Our target was cold shock protein CapB, a bacterial protein, and the sequence may cover just one domain of it.

Target, CapB: MDERETGVVKWFNDKKGYGFISRESGKDIFVHYSAIASEGFRSLKEGDRVEFSVKSDDKGQAAADVRKL

Starting binder, a nanobody, with residues counted one by one along the chain: QVQLVESGGGLVQAGGSLRLSCAASGSDFSLLAMGWYRQAPGKQREVVATSNYQGDPKYADSVKGRFTISRDNDKNTVDLQMNNLKPEDTADYYCRAREVYSDSPDDAYWGQGTQVTVSS

Backbone model:
């Protein structure tokens, strides 16, 4: 049911708690630290390969259940 | 906090055009969902057009094909091109911004508004 995408972290600001993931297709997608899976670390860095789901609302798309690969 | 300043309102004849502009400051504009709303005398404020942070537009049915929303992340502006204006478009027009990372679903920032009057 939940489709998973892979992507590469474009940047992540530890102080602000958010960043962007570059996707294989589509626009860069926002990631908040709270979306990072609890079983992994709660921070990301440029170049990390990640797996995630996409959720959408009227503000746009955001990554969910983000796991470092 | 986010500050929003609208401009471009005025008096125009039916069938005419106006371009509204909203300048945003005080936050990372690329992370703002932007919108134009309007309130006519005696009516509730209503959505006119929105642009999510990724730039995807949506329009109220009453303005589709006549109005175009556009954003410029380099200038931190969101514009509303209004063509083929009708008297029923007469209203105060307000810019609205929502931060994409807000935990509160109703957090929003509003401009002071700009008046558009369309004479018949």
């Amino acid at each position: 049911m939940d489709e998973r995408e892979t992507g590469v972290v474009k940047w992540f600001n530890d102080k602000k708690g958010y960043g962007f993931i570059s996707r294989e297709s589509g626009k860069d997608i926002f990631v908040h630290y709270s979306a990072i899976a609890s079983e992994g670390f709660r921070s990301l860095k440029e170049g990390d390969r990640v797996e995630f789901s996409v959720k959408s609302d009227d503000k746009g798309q955001a990554a969910a259940d983000v796991r470092k690969l | 906090q986010v500050q929003l300043v609208e401009s471009g309102g005025g008096l125009v004849q039916a069938g005419g055009s106006l371009r509204l502009s909203c300048a945003a400051s005080g936050s990372d504009f690329s992370l703002l969902a932007m919108g134009w709303y309007r309130q006519a005398p005696g009516k509730q404020r209503e959505v006119v057009a929105t642009s999510n942070y990724q730039g995807d537009p949506k329009y109220a049915d009453s303005v589709k094909g006549r109005f175009t929303i556009s954003r410029d992340n380099d200038k931190n502006t969101v514009d509303l091109q209004m063509n083929n204006l009708k008297p029923e478009d007469t209203a105060d027009y307000y810019c609205r911004a929502r931060e994409v990372y807000s935990d509160s679903p109703d957090d929003a920032y509003w401009g002071q508004g700009t008046q558009v009057t369309v004479s018949s």

Nothing here was measured at the bench: the structures, the contacts and every effect on binding are computational predictions.

## Candidate 1: A33Q/V100F

The first candidate carried two edits. A33, in the binder's CDR1, rested against the target's K59, a loop residue. V100, in CDR3, lay against the target's F30, and its backbone hydrogen-bonded to K59. The edits put a longer polar side chain at 33 and a large aromatic ring at 100.

The result was a large predicted loss, so the starting design remained the baseline. The model gave no placement we could trust for either new residue. Both are much bulkier than what they replaced, so crowding was a likely cause, though the pair can't tell us which edit did the harm.

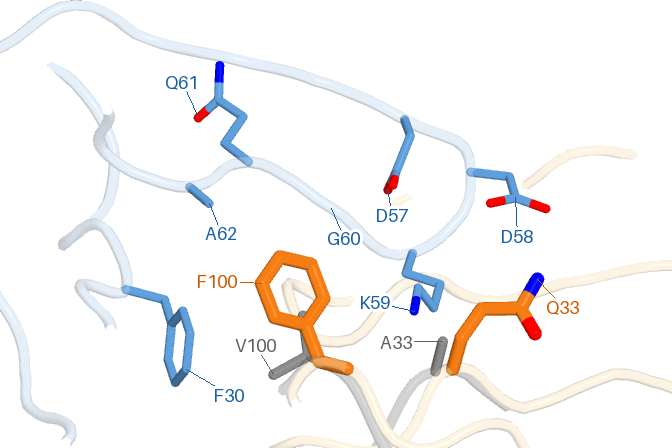
The A33Q/V100F edits near the target's F30, K59 and G60, with old side chains in gray, new ones in orange and target residues in blue. The close-ups each come from a single predicted structure, whose polar contacts are dashed; only those that persist from model to model count as bonds in the text.

## Candidate 2: D56P

Next came a single edit in CDR2. The binder's D56 formed a salt bridge with K27, a lysine in a target loop. Proline has no charge to offer.

Here too the model predicted a large loss, and the baseline stood. P56 had no reliable position, so there were no new contacts to read. Because this edit was alone, the loss belonged to it, and the likeliest reason was the missing negative charge opposite K27. Proline's rigid backbone may have added to the trouble.

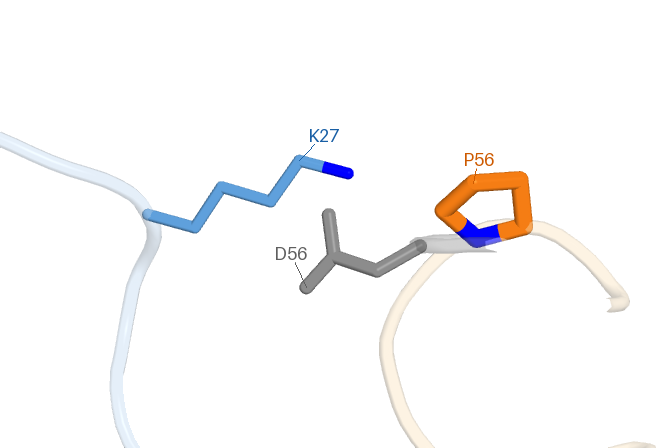
The D56P edit beside the target's K27.

## Candidate 3: Y53E/Q54T

This candidate changed two neighbors in CDR2. The binder's Y53 packed against the target's F20, F30, G60 and Q61. Its side chain hydrogen-bonded to the backbone of F30 and Q61, and its backbone paired with that of K59. Next door, Q54 made a backbone hydrogen bond to K27, while its side chain bonded to Q61 and to the backbone of D28 and Q61 on the target.

We saw a large predicted loss, and neither edit was kept. Neither E53 nor T54 could be placed with confidence. Glutamate brings a charge where an aromatic ring had met two phenylalanines, and threonine is shorter than glutamine. Either change could plausibly have hurt, and the two were never separated.

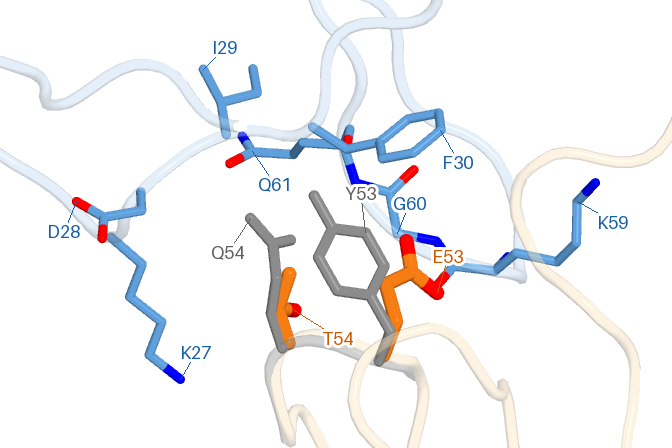
The Y53E/Q54T edits, with the variant laid onto the earlier design's pose, near the target's F30, K59 and Q61.

## Candidate 4: L31Q/D56L

One edit fell in each of two loops. In CDR1, the binder's L31 sat against three target aromatics, Y18, F20 and F30. In CDR2, D56 still held its salt bridge with K27. Glutamine would make position 31 polar, and leucine would make position 56 greasy.

The model called it a plain predicted loss, and the baseline was unchanged. Q31 picked up a hydrogen bond to Y18 and still touched F20, but its packing on Y18 and F30 was gone. L56 found no lasting partner on the target. A polar group among aromatics and a lost charge pair both fit the result, and their shares remain unknown.

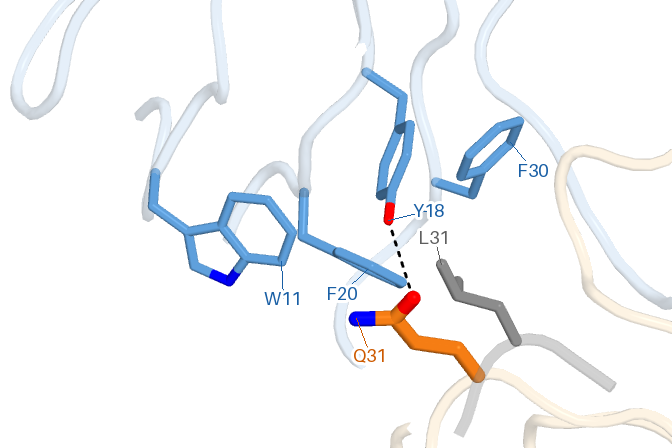
The L31Q edit facing the target's Y18, F20 and F30.

## Candidate 5: S30Q/Y101L

The binder's S30, in CDR1, had no steady contact with the target. Y101, in CDR3, packed on the target's Y18 and F30. The edits gave position 30 a longer polar side chain and swapped the tyrosine at 101 for a smaller, purely greasy residue.

This time there was a plain predicted gain, and both edits went into the new baseline. Q30 now reached F20, and L101 kept the same two partners that Y101 had. The backbone of E99 also gained a hydrogen bond to K59. The extra reach of glutamine may have helped, but the credit has to stay with the pair.

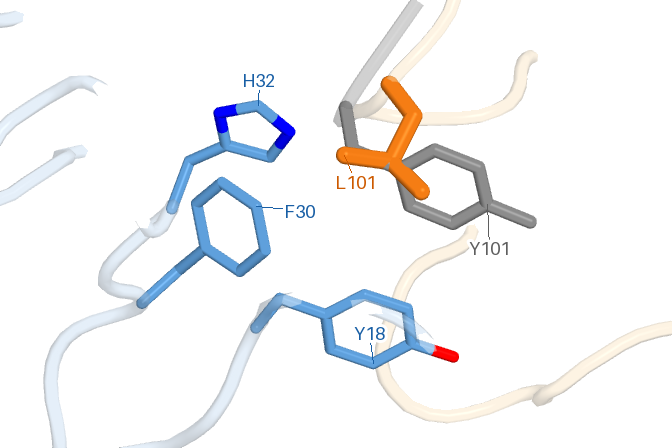
The Y101L edit near the target's Y18, F30 and H32.

## Candidate 6: S102P

This was a lone edit in CDR3. In the baseline, the backbone of the binder's S102 hydrogen-bonded to K59 of the target. Proline replaced a small polar side chain with a compact greasy ring.

A plain predicted gain followed, and S102P joined the baseline. P102 packed on F30 and H32, two strand residues of the target. The cost was the backbone bond from 102, and the one from V100 to K59 disappeared as well. Greasy contact with those two rings probably outweighed the lost hydrogen bonds.

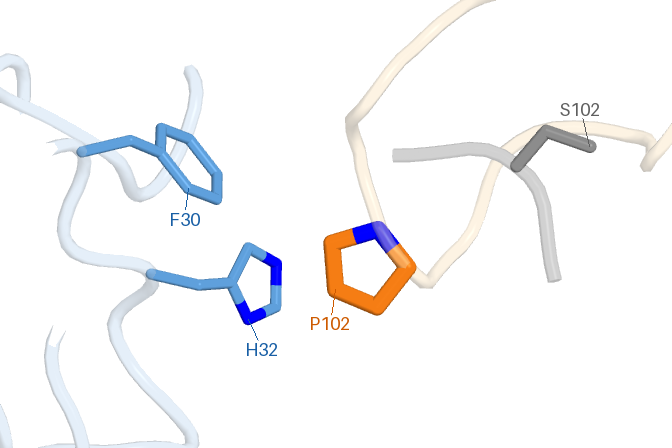
The S102P edit near the target's F30 and H32, with the old binder laid onto the new pose.

## Candidate 7: V100E

We came back to position 100 in CDR3, this time with one edit. In the current baseline, the binder's V100 packed on the target's F30. Glutamate would put a negative charge there, with the positively charged K59 not far off.

The prediction was a large loss, and V100 stayed. The model had no dependable placement for E100. A charge is poorly suited to a spot against a phenylalanine, and that is the probable reason. Any attraction to K59 evidently did not make up for it.

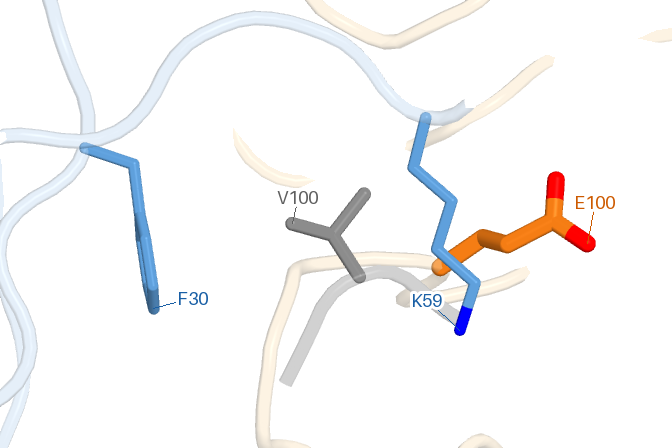
The V100E edit near the target's F30 and K59.

## Candidate 8: A33G/E99D

Both of these edits trimmed a side chain. The binder's A33 rested on K59, and the backbone of E99 hydrogen-bonded to that same lysine. Glycine removes alanine's methyl group, while aspartate keeps glutamate's charge on a shorter chain.

It ended in a plain predicted loss, so the baseline held. G33 had no steady contact left, and D99 made only marginal contact with K59. Less surface against the lysine is a reasonable explanation, but we can't divide the loss between the two edits.

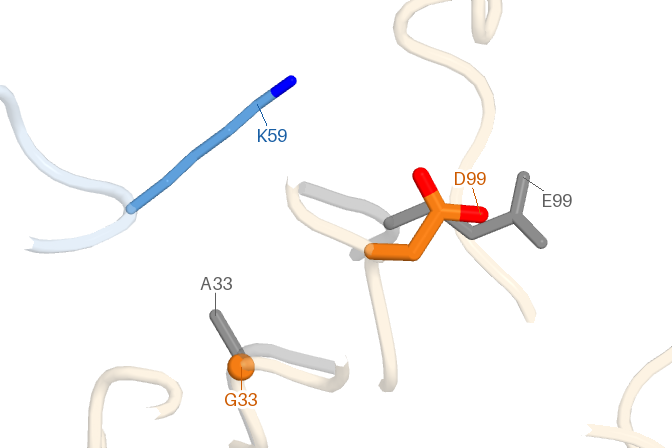
The A33G/E99D edits around the target's K59.

## Candidate 9: N52S/R98E

The binder's N52, in CDR2, packed on K59 and G60. R98, in CDR3, formed a salt bridge with the target's D58 and also lay along K59, despite the like charge. Serine is smaller than asparagine, and glutamate reverses the charge at 98.

The model predicted a plain loss, and neither edit was adopted. S52 only grazed D58, K59 and G60. E98 still packed on K59, but the salt bridge to D58 was gone, and V100 shifted its packing from F30 to K59. Setting a negative charge near D58 was probably unfavorable, though the smaller residue at 52 may have contributed.

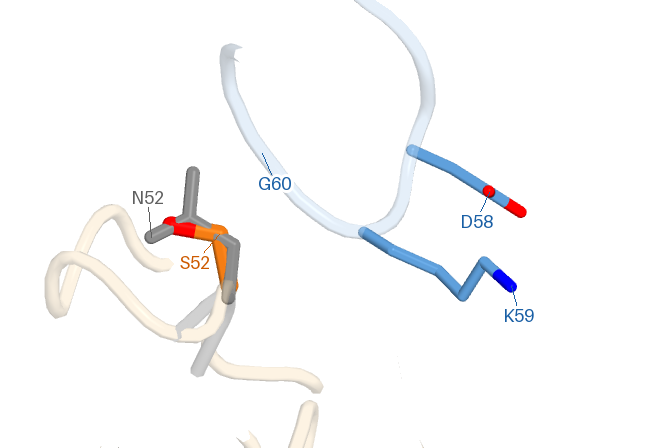
The N52S edit near the target's D58, K59 and G60.

## Candidate 10: E99Q/L101I

These were two gentle edits in CDR3. E99 touched K59 through its backbone, and L101 packed on Y18 and F30. Glutamine removes the charge at 99 but keeps the length, and isoleucine is leucine with its branch moved.

There was essentially no predicted change, and the baseline was left alone. Q99 kept the backbone hydrogen bond, and I101 kept both aromatic partners. With every listed contact preserved, a flat result makes sense.

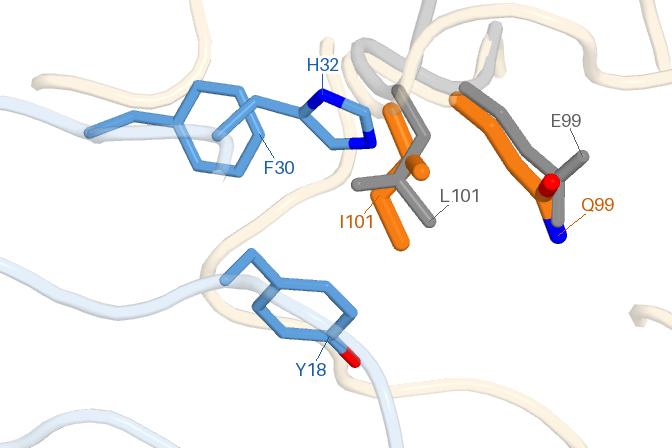
The E99Q/L101I edits near the target's Y18, F30 and H32.

## Candidate 11: R98I

Now position 98 was tested by itself. The binder's R98 still had its salt bridge to D58 and its packing on K59. Isoleucine is greasy and uncharged.

A plain predicted loss came back, and R98 was retained. I98 still packed on K59, but the salt bridge had gone, and so had the backbone bond from E99 to K59. Since this edit stood alone, it suggests that the positive charge opposite D58 was worth having.

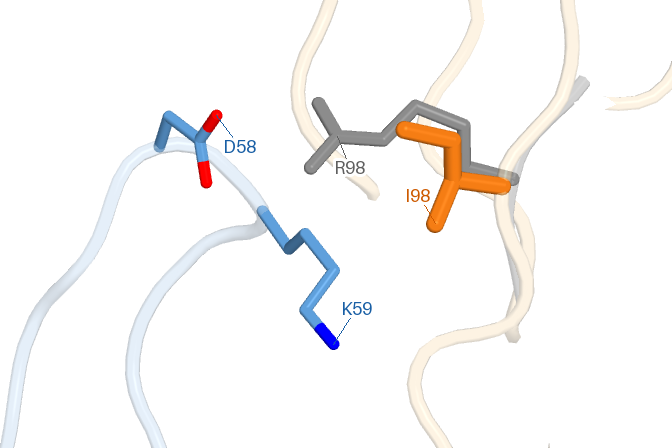
The R98I edit near the target's D58 and K59.

## Candidate 12: A33L/D56Y

Two familiar positions came up together. A33 packed on K59, and D56 held the salt bridge with K27. Leucine is larger than alanine, and tyrosine trades the acid for an aromatic ring.

This one drew a large predicted loss and was set aside. Y56 did pack on K27, but without the charge pair. L33 made only slight contact with D58. Around them, R98 lost its packing on K59, E99 lost its backbone bond, and V100 moved from F30 to K59. The extra bulk at 33 may have disturbed these neighbors, but the missing acid is just as plausible a cause.

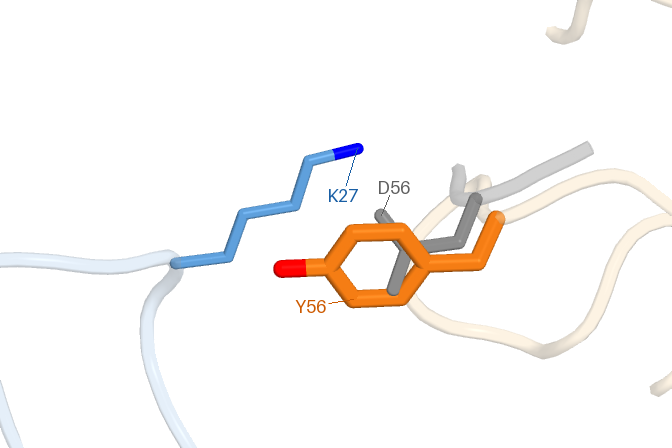
The D56Y edit beside the target's K27.

## Candidate 13: D28A/N52W

In the baseline, the binder's own D28, in CDR1, hydrogen-bonded to Y18 of the target. N52 packed on K59 and G60. Alanine can't make a side-chain hydrogen bond, and tryptophan is far larger than asparagine.

Again the predicted loss was large, and the baseline did not move. Neither new residue was placed reliably. The lost hydrogen-bonding group and the added bulk are both credible reasons, and nothing here separates them.

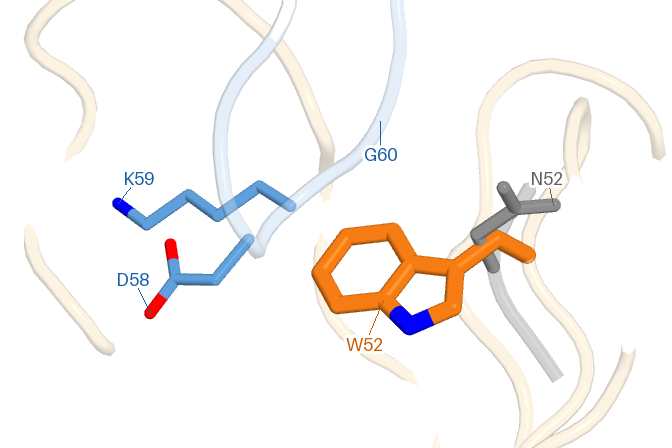
The N52W edit near the target's D58, K59 and G60.

## Candidate 14: D28N/G55Y

The binder's D28 was edited again, this time to asparagine, which is nearly the same size but uncharged. G55, in CDR2, made only fleeting contact with K27, and tyrosine gave it a large side chain.

The outcome was a large predicted loss, with nothing carried forward. N28 no longer held Y18, while Y55 touched K27 as lightly as the glycine had. Losing the acid at 28 may explain part of this, but the bulky edit at 55 clouds the reading.

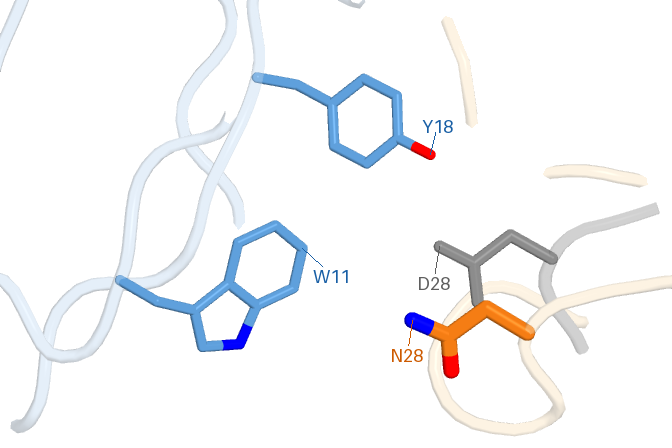
The D28N edit near the target's W11 and Y18.

## Candidate 15: L31I/V100I

Both edits kept their positions greasy. The binder's L31 packed on Y18, F20 and F30, and V100 packed on F30. Isoleucine is the same size as leucine and slightly larger than valine.

The model returned a plain predicted gain, and both edits entered the baseline. I31 kept all three aromatic partners. I100 held F30 and added K59 and G60. P102 gave up its contact with F30, and R98 no longer sat close enough to K59 for their like charges to matter. The added greasy surface at 100 is a likely contributor, though the edits were not tested apart.

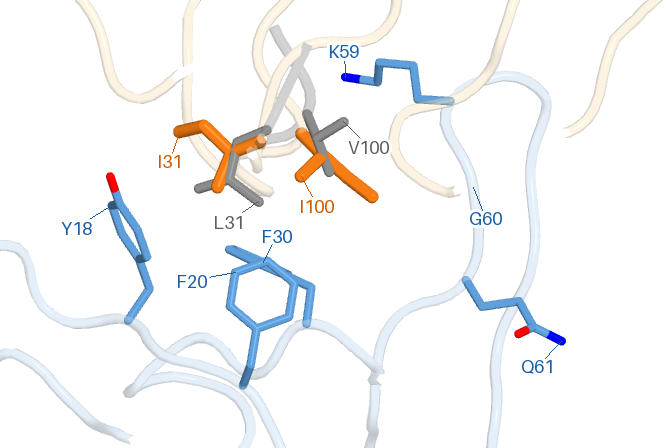
The L31I/V100I edits near the target's Y18, F20, F30, K59 and G60.

## Candidate 16: Q30K/I31L

Both edits were in CDR1. Q30 packed on F20, and I31 packed on Y18, F20 and F30. Lysine adds a positive charge at 30, and leucine restores the earlier residue at 31.

That gave a plain predicted loss, and the baseline kept Q30 and I31. K30 and L31 held the same partners as before, and P102 even regained F30. The contacts don't explain this result.

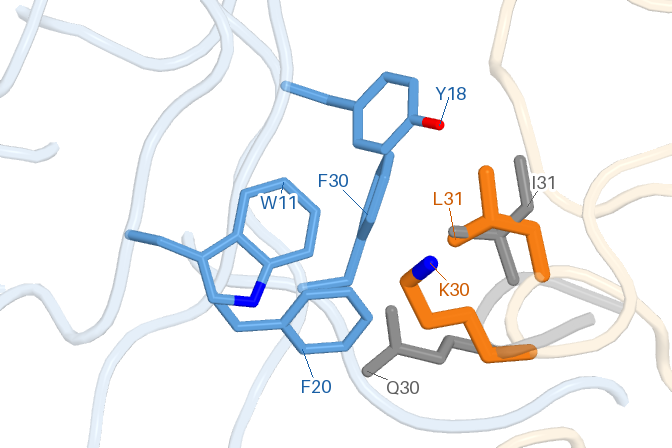
The Q30K/I31L edits near the target's Y18, F20 and F30.

## The best design

The best design overall was candidate 15. It carried S30Q, L31I, V100I, Y101L and S102P, and the model gave it a large predicted gain over the starting nanobody.

Best design: QVQLVESGGGLVQAGGSLRLSCAASGSDFQILAMGWYRQAPGKQREVVATSNYQGDPKYADSVKGRFTISRDNDKNTVDLQMNNLKPEDTADYYCRAREILPDSPDDAYWGQGTQVTVSS

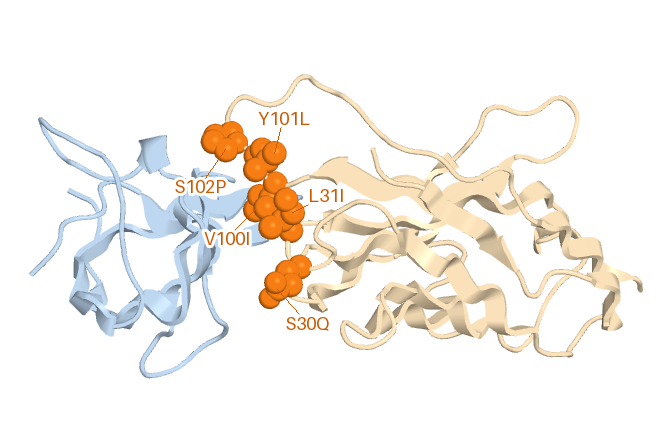
The whole complex, with the target in pale blue, the binder in pale orange and the side chains that differ from the start shown as orange spheres.

## What this target wants from a binder

The predictions favor a greasy center with charges placed around it. The target's Y18, F20 and F30 were met by binder positions 31, 100 and 101. Leucine or isoleucine served at 31 and 101. At 100, valine or isoleucine worked, while glutamate alone brought a large predicted loss and phenylalanine failed as part of a pair. Proline at 102, beside H32, earned its gain alone.

The charges should match their partners. An acid at 56 suited K27: proline alone was costly there, and leucine and tyrosine both sat in losing pairs. Arginine at 98 suited D58, as the isoleucine edit showed by itself. An acid at 28 appeared useful for holding Y18, but both replacements came with a second edit.

Near K59, size seemed to matter. Alanine at 33 did better than glycine, glutamine or leucine, and asparagine at 52 better than serine or tryptophan, always in paired tests. Y53 and Q54 carried many contacts and are best kept, though they were edited only once, together. At 99 the contact came from the backbone, and glutamine was tolerated there. Glutamine at 30 was part of a gain, and lysine there part of a loss.

What the predictions advise against is a charge pressed onto F30, a large side chain forced in at 33, 52 or 100, and the loss of the charged partners for K27 and D58.